Client: This site on a bacterial OmpH family outer membrane protein mixes hydrophobic patches with charged and polar side chains, mostly along helices. How does a minibinder cover the first while accommodating the rest?

The target: MASTAGKWTASGQAGSPTSSSAPASSEGEIMRRWCWCLLLVGPFCLTAAGADLKLGYIDSEALREKLPDFRAAQSQLERLHQQYEGEATERKNKLDKLEEDFHKQELLISEARRAELKAQLDEQKKQLQDVTQKTFGADGELMKKNVELSGPIFEKINAAIQELAKEDGYDFIFDVAAANSAIVFAQERYDLTEKLLNRMKEADKDKQKEGAR

The starting binder: MNYHDVLLFLRIMKKIILLFSDDPDDRAEYRRIFDEAERRLLEAHRTGGDLREVYRQAVDAVMEVMRRSRQ

Co-folded model of the target and the binder:
């Protein structure tokens, strides 16, 4: 940035060119060239202090919750939850009926028939456990769907942060919602969350207009 | 994953598990498991711990109670 170098110099001289009088004589030339070099060094030392960083922060969780993509993701997770509830309810009802039938008949049926009903009961209990684990387990459908839907949203936010930093000249943008955030206090004037949200919403409108054509 | 999503999943699971459990002893144990899981989750969130592992342990505990209730 050549203009930055111009800003740090006193209004005196960008390259203060008093050197037009520099002759080629060996003894006199050395004395004059030495004085000329001193002029170039002094202003630079005086302007080296006072550089300011441009800082901002965002709350990535608050931002995510206000995006339309997040609402669509919540709707899909809610449908998956309702599907699981229906499956679990059906299996629970079958289990309850088998348990009721088993207890009513336990003393009246043969040992072979009792063992068969017990096996059916155990199978239905196992199926209920399997559905619960498949849906809510650490590698279950809810967790997989959450990652699938959340990943693109966070990538979109990260890209928007990078663009804002480049366009508006931020040196650092912090995320106060990050795990292990060391930020204990920040002034509201440095909060970029709403600014970033508005820019993301405007970008989505432009893409919708382009896609419609 | 973030803390709020995992907390939501714990609370949905708690609601469903308690809705379908009739045994008072099992219900009390489920409530204890979920209360402890929410406490651990908040602690993991504050310390940068593994939120997925806390959730996995809660699921495992619920499944163990469900398995024992078959007997």
């Amino acid at each position: 940035m050549a203009s930055t170098a111009g800003k740090w110099t006193a209004s005196g001289q960008a390259g203060s060119p008093t050197s037009s009088s520099a002759p080629a004589s060996s003894e006199g030339e050395i004395m004059r060239r030495w004085c000329w070099c001193l002029l170039l060094v002094g202003p630079f030392c005086l302007t080296a202090a006072g550089a300011d960083l441009k800082l901002g922060y965002i709350d990535s969780e608050a931002l995510r919750e206000k995006l339309p993509d997040f609402r669509a993701a919540q709707s899909q997770l809610e449908r998956l939850h309702q599907q699981y509830e229906g499956e679990a309810t059906e299996r629970k009802n079958k289990l309850d009926k088998l348990e009721e039938d088993f207890h009513k008949q336990e003393l009246l049926i043969s040992e072979a028939r009792r063992a068969e009903l017990k096996a059916q009961l155990d199978e239905q209990k196992k199926q209920l456990q399997d559905v619960t684990q498949k849906t809510f387990g650490a590698d279950g459908e809810l967790m997989k769907k959450n990652v699938e839907l959340s990943g693109p949203i966070f990538e979109k936010i990260n890209a928007a942060i990078q663009e804002l930093a480049k366009e508006d000249g931020y040196d650092f943008i912090f995320d106060v919602a990050a795990a292990n955030s060391a930020i204990v206090f920040a002034q509201e004037r440095y909060d970029l969350t709403e600014k970033l949200l508005n820019r993301m919403k405007e970008a989505d409108k432009d893409k919708q207009k382009e896609g419609a054509r | 994953m973030n803390y709020h999503d995992v907390l939501l999943f714990l609370r949905i699971m708690k609601k469903i598990i308690l809705l379908f459990s009739d045994d008072p002893d099992d219900r009390a144990e489920y409530r204890r498991i979920f209360d402890e899981a929410e406490r651990r989750l908040l602690e993991a969130h504050r310390t940068g711990g593994d939120l997925r592992e806390v959730y996995r342990q809660a699921v495992d505990a619920v499944m163990e109670v469900m398995r024992r209730s078959r007997q």

Consultant: Every structure and binding effect here is a computer prediction, not a measurement. The binder's first helix lies against target residues including H81, F136 and M143, while its third runs from target A138 toward Q129. Each round compares substitutions in the binder with the reference, the best design so far.

Client: Would R67S change how well the starting design binds?

Consultant: No, the prediction is essentially the same. Arginine and serine at this third-helix position both only graze target Q129, so there seems little to lose. The reference stands.

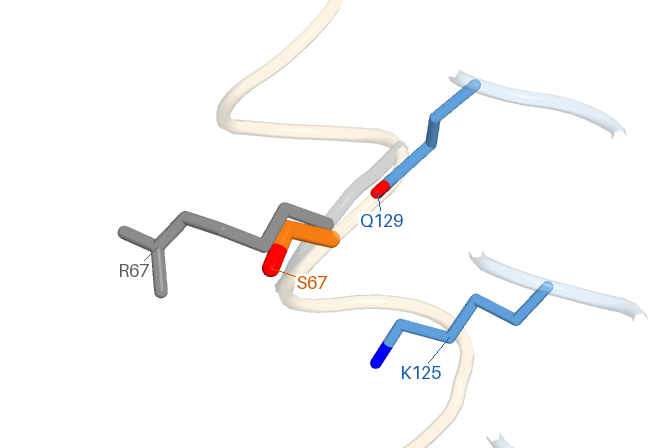
R67S, with the old side chain gray, the new one orange, and target K125 and Q129 blue. Here and below, any dashes link polar atoms that lie close in one sampled model; the text goes by what most predictions agree on, which may be fewer bonds.

Client: Does M66H hurt binding?

Consultant: Yes, predicted binding suffers greatly, so methionine stays. It rests against target Q129 from the third helix, whereas the histidine variant cannot be placed reliably on the target. A rigid, polar ring may substitute poorly for a flexible hydrophobic chain, but there are no dependable new contacts to check.

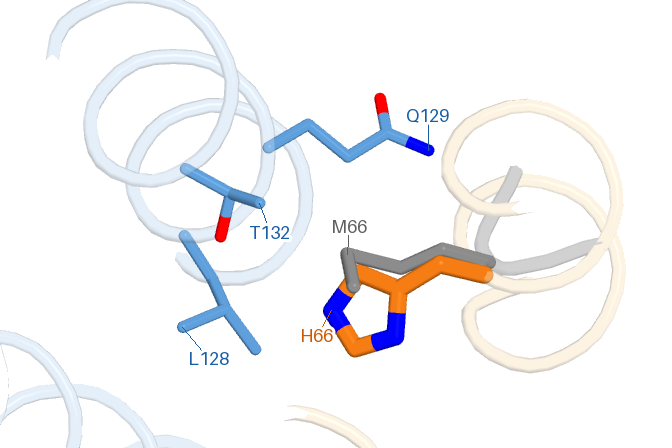
M66H overlaid on the earlier design's pose, with target L128, Q129 and T132.

Client: Say we introduce F20L. Gain, loss or no real change?

Consultant: A large predicted gain. On the first helix, phenylalanine lies against target T89 and K92; leucine meets A88 and K92. The smaller, branched side chain may fit this helical surface better. Elsewhere, binder M66 adds a backbone hydrogen bond with target Q129, while binder D5 and R70 lose some packing. F20L joins the reference.

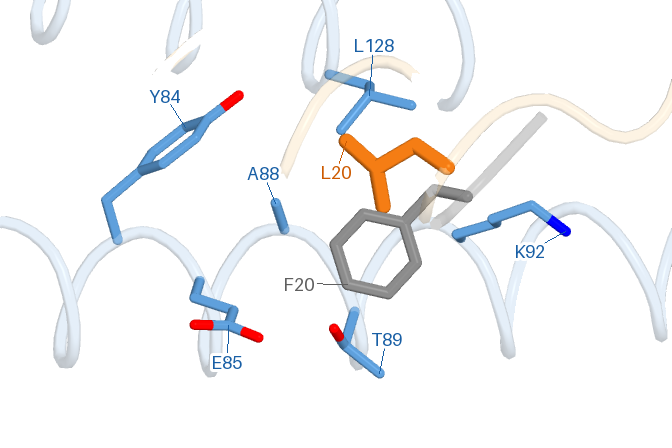
F20L beside target A88, T89 and K92.

Client: True or false: R52W/M66Q binds less well than the reference.

Consultant: True, far less well in the prediction, and neither is kept. On the third helix, R52 forms a salt bridge with target D139 and a hydrogen bond to the A138 backbone. Tryptophan trades both for packing against target A138 and M143, which binder Y55 stops touching. Glutamine keeps methionine's contacts with target Q129 and adds a hydrogen bond to T132. Losing the charge pair is a plausible cause, but either substitution could contribute.

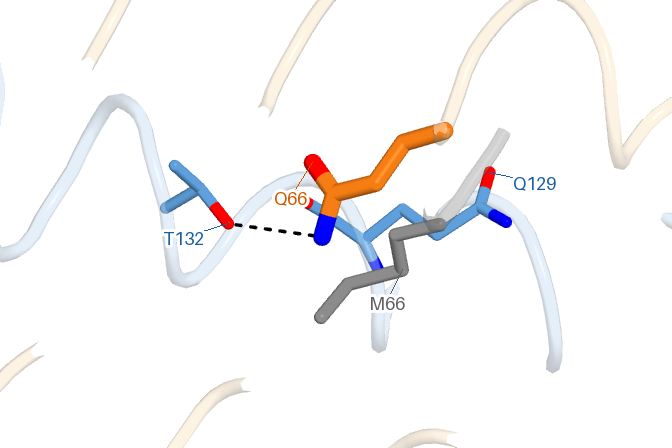
M66Q beside target Q129 and T132.

Client: Is F9I harmful or helpful?

Consultant: Helpful, according to the prediction, and it enters the reference. This first-helix position keeps target L142, M143 and N146 but gives up L77. Nearby, binder N2, H4 and D5 gain packing against target F154, E61 and N146, respectively. Perhaps the smaller side chain lets that end of the binder settle closer.

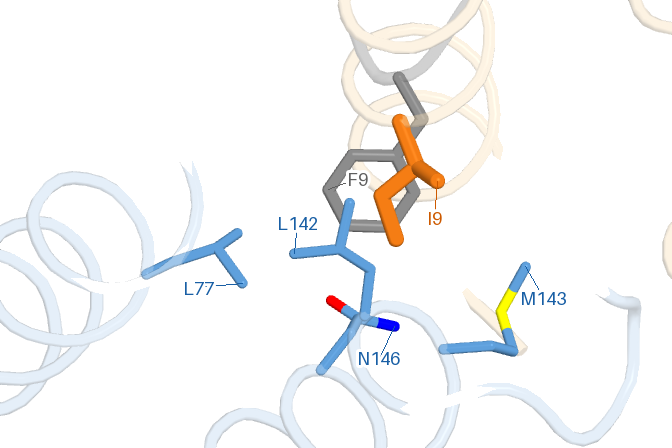
F9I among target L77, L142, M143 and N146.

Client: Would you keep I12F or drop it?

Consultant: Either way; computed binding doesn't shift. Both side chains reach target H81 and F136 from the first helix, and phenylalanine adds a backbone hydrogen bond with H81. There seems to be room for a ring but no reward, so I12 remains.

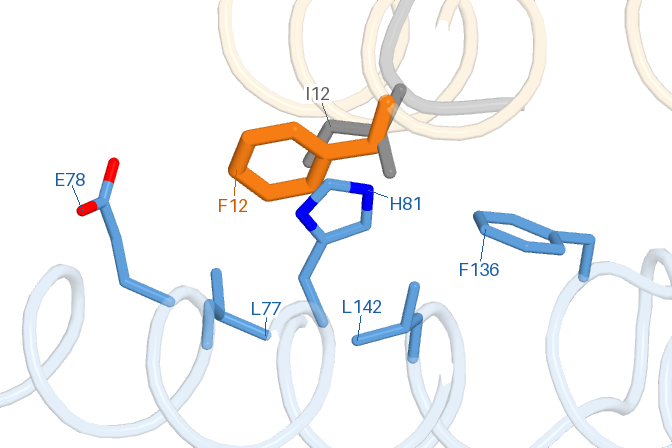
I12F near target H81, F136 and L142.

Client: Would R70N make the binder hold on any differently?

Consultant: No, not appreciably in the model. This arginine in the binder's tail has no consistent partner in the current reference. Asparagine touches target K125, apparently to little effect, and is not carried forward.

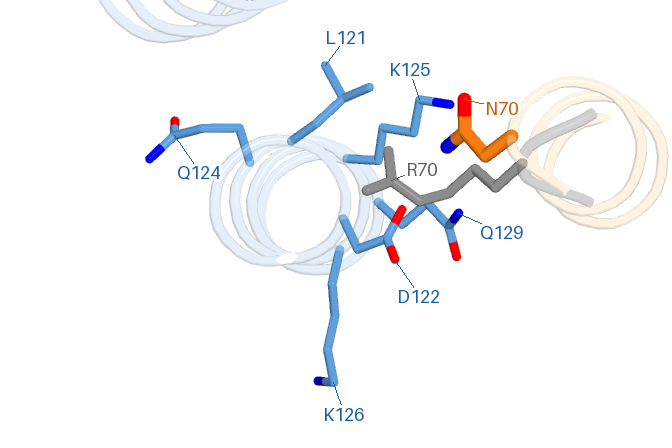
R70N near target K125 and Q129.

Client: Does K15N/R67K hurt?

Consultant: No, it is predicted to help, and both join the reference. First-helix position 15 goes from brushing target E85 to brushing H81, and position 67 still only skims target Q129. Binder I12 shifts from target F136 to L142, and binder R70 gains a backbone hydrogen bond with target K125, while some other packing disappears. These contacts don't clearly explain the gain or assign it to either substitution.

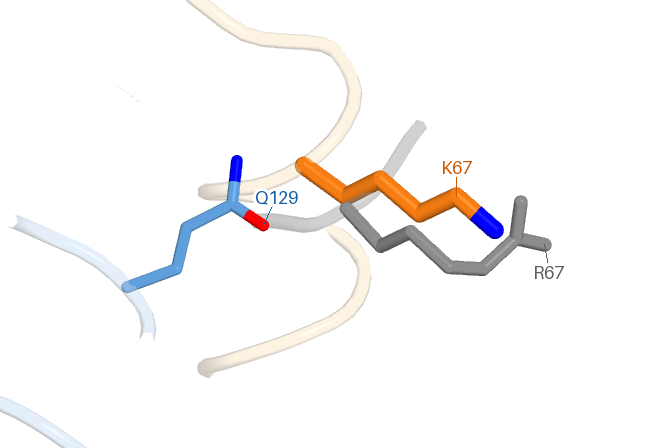
R67K beside target Q129.

Client: Suppose we make M66L. Gain, loss or neither?

Consultant: No real change is predicted. Leucine lies against target Q129 and T132 just as methionine does, suggesting that either aliphatic chain can cover the carbon portions of these polar residues. The reference keeps methionine.

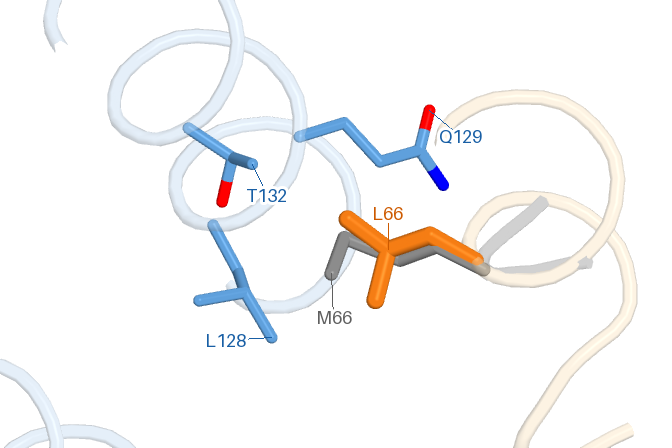
M66L with target L128, Q129 and T132.

Client: True or false: D22E/H45R weakens binding.

Consultant: True, as modelled, so the pair is dropped. In the loop after the first helix, glutamate preserves aspartate's salt bridge with target K92. On the second helix, H45 touches target A179 and shares a backbone hydrogen bond with N180; arginine leaves that loop to pair with target E61. Binder R70 also loses target L95 and D96. The change at 45 looks more disruptive, though this round cannot separate the two.

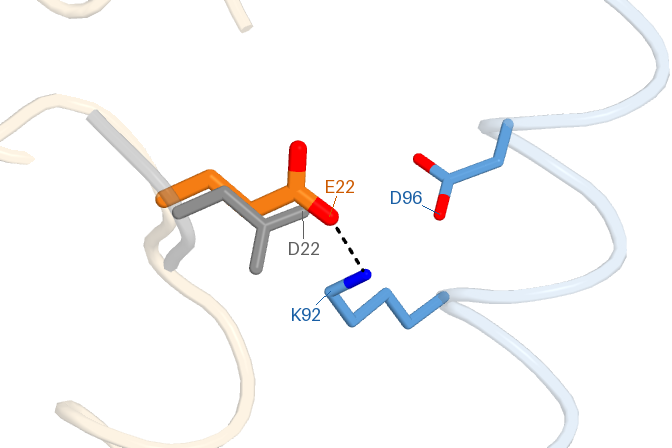
D22E beside target K92 and D96.

Client: Is L19I/D22E helpful or harmful?

Consultant: Neither, the prediction suggests, and the reference stands. On the first helix, isoleucine adds target A88 to leucine's contact with E85. Glutamate again pairs with target K92 while remaining near the like-charged D96. Its apparent tolerance here points toward H45R as the previous round's problem.

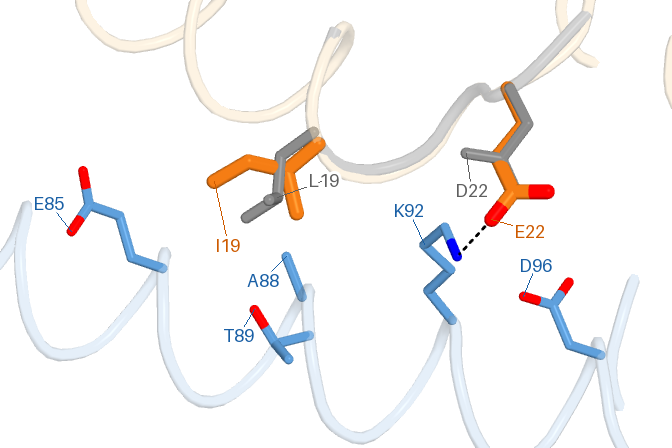
L19I/D22E with target E85, A88, K92 and D96.

Client: Keep or drop R46T?

Consultant: Either would do, since expected binding is unchanged. Both residues sit on the second helix, scarcely reaching target N180, so the charge seems dispensable. Arginine stays.

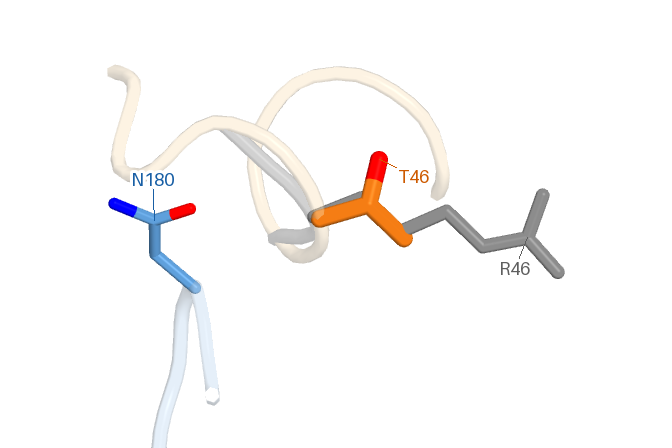
R46T near target N180.

Client: Would L19I/H45W bind any differently from the reference?

Consultant: No, it is predicted to bind about equally and is not adopted. Isoleucine again adds target A88. Tryptophan keeps histidine's packing against target A179 and the backbone hydrogen bond with N180, so that loop seems to accept either aromatic ring.

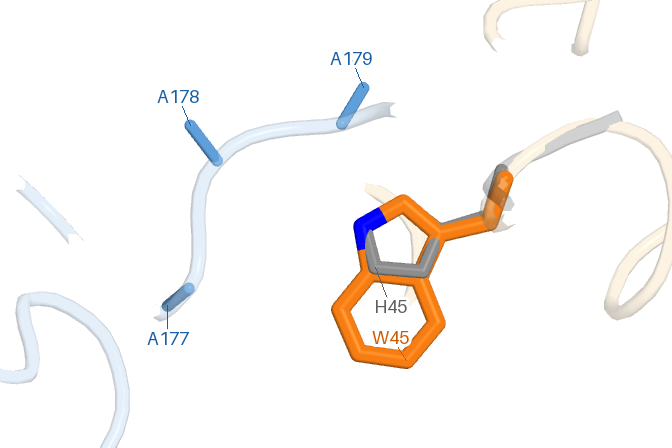
H45W beside target A177, A178 and A179.

Client: Does I12T/I16T damage binding?

Consultant: Yes, modelled binding weakens, and both isoleucines stay. Position 12 keeps target H81 and swaps L142 for F136. Position 16, one helical turn along, keeps target F136 and gains a hydrogen bond to H81, but loses Y84 and E85. Two smaller, more polar side chains probably cover this aromatic patch less well, though their shares of the loss are unknown.

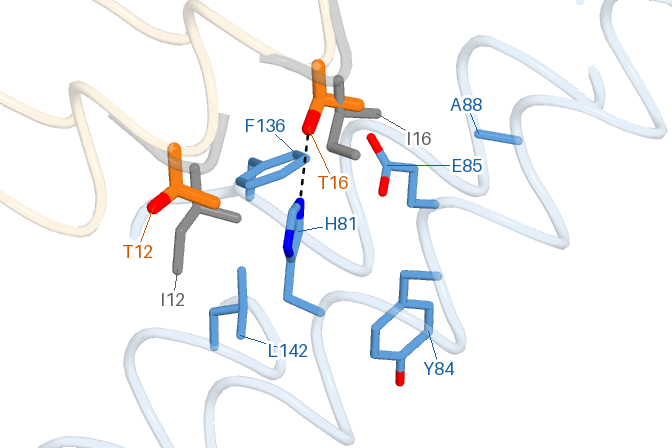
I12T/I16T among target H81, Y84, E85, F136 and L142.

Client: Say we put in D5F/M13A. Gain, loss or no change?

Consultant: A predicted loss, so neither first-helix substitution is kept. D5 forms a salt bridge with target R64 and a hydrogen bond to S150. Phenylalanine forfeits both, lying instead against target residues including F70, L77 and I153. Alanine still touches target F136, but offers less surface than methionine. The lost polar bonds, the reduced bulk, or both may outweigh the new packing.

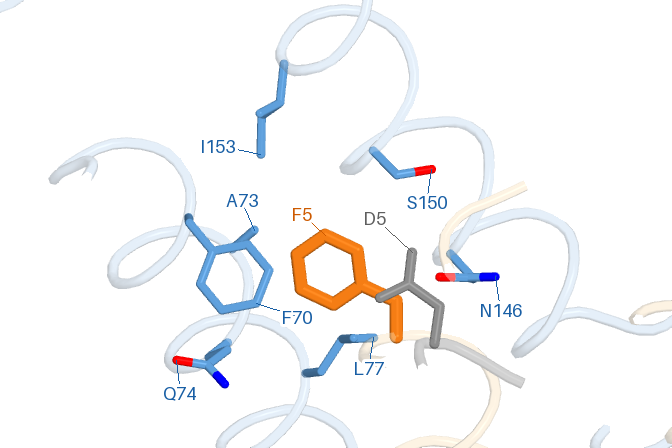
D5F among target F70, L77, S150 and I153.

Client: True or false: D22I/H45E falls short of the reference.

Consultant: True, it is computed to bind less well and is set aside. Isoleucine touches target K92 but cannot make aspartate's salt bridge. Glutamate loses histidine's hold on target A179 and N180 without finding a stable alternative. Either loss could matter.

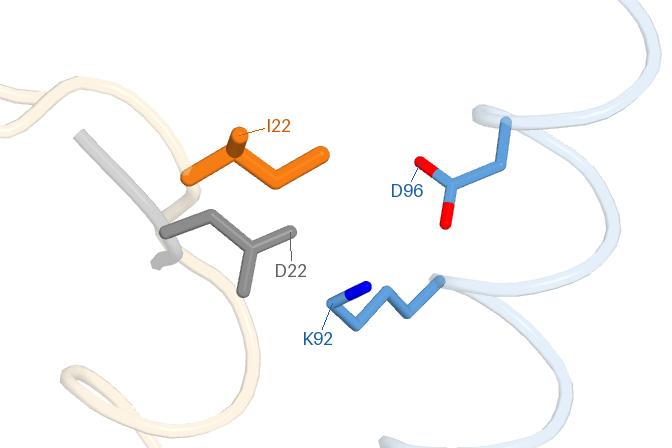
D22I beside target K92 and D96.

Client: Is M63S/M66F harmful or helpful?

Consultant: Harmful, by the prediction, so both third-helix methionines remain. M63 spans target Q129, T132 and Q133, a surface that serine hardly reaches. At 66, phenylalanine keeps target Q129 but leaves T132 for K125 and L128. Uncovering T132 may be costly, though neither substitution can be blamed alone.

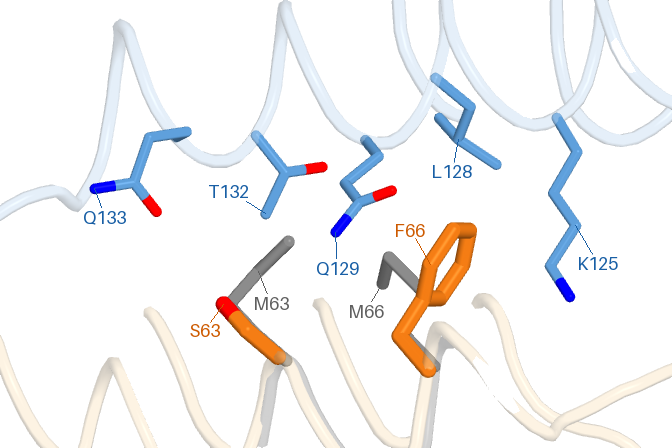
M63S/M66F with target K125, L128, Q129, T132 and Q133.

Client: Would you keep R56E or drop it?

Consultant: Either way; predicted binding holds steady. Both side chains rest against target A138 from the third helix, a contact seemingly indifferent to charge. The reference keeps arginine.

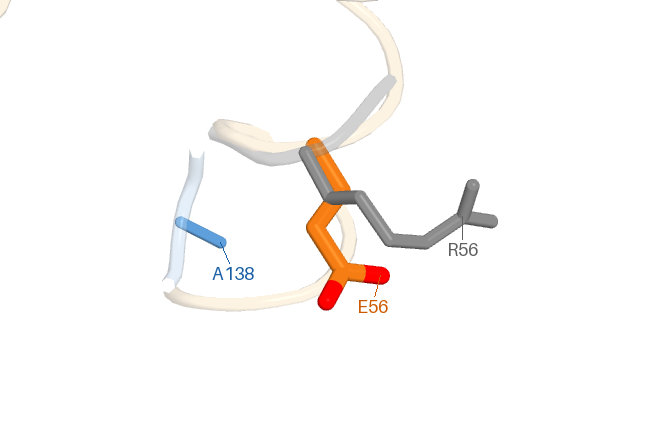
R56E beside target A138.

Client: Which design comes out best overall?

Consultant: The one carrying F9I/K15N/F20L/R67K, which is predicted to bind far better than the start, with a confidently modelled interface.

Its sequence: MNYHDVLLILRIMKNIILLLSDDPDDRAEYRRIFDEAERRLLEAHRTGGDLREVYRQAVDAVMEVMKRSRQ

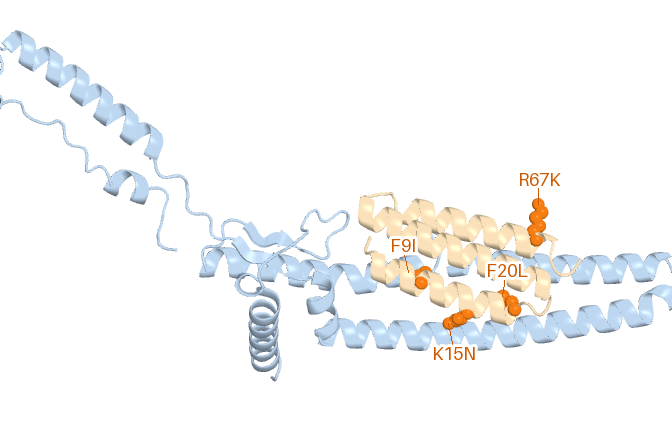
The whole final complex, with the target pale blue, the binder pale orange, and side chains that differ from the start as orange spheres.

Client: So what does this target want from a binder?

Consultant: The predictions favor a first helix with medium-sized hydrophobic side chains: isoleucine at 9 against target L142 and M143, and especially leucine at 20 against target A88, each in preference to phenylalanine. Binder I12, M13 and I16 cover the patch around target H81, Y84 and F136. On the third helix, the favored design keeps M63 and methionine or leucine at 66 against target Q129 and T132. Binder Y55 also hydrogen-bonds to the target's F136 backbone, though no round varies it.

Around that core, the predictions favor keeping binder D5, an acid at 22, and R52 opposite target R64, K92 and D139, respectively, plus an aromatic ring at binder 45 beside target A179. Binder positions 46, 56 and 67 look permissive. The clearest thing to avoid is histidine at 66. On the evidence of paired substitutions only, the predictions also discourage breaking those salt bridges, placing arginine or glutamate at 45, and shrinking the hydrophobic core to alanine, serine or threonine.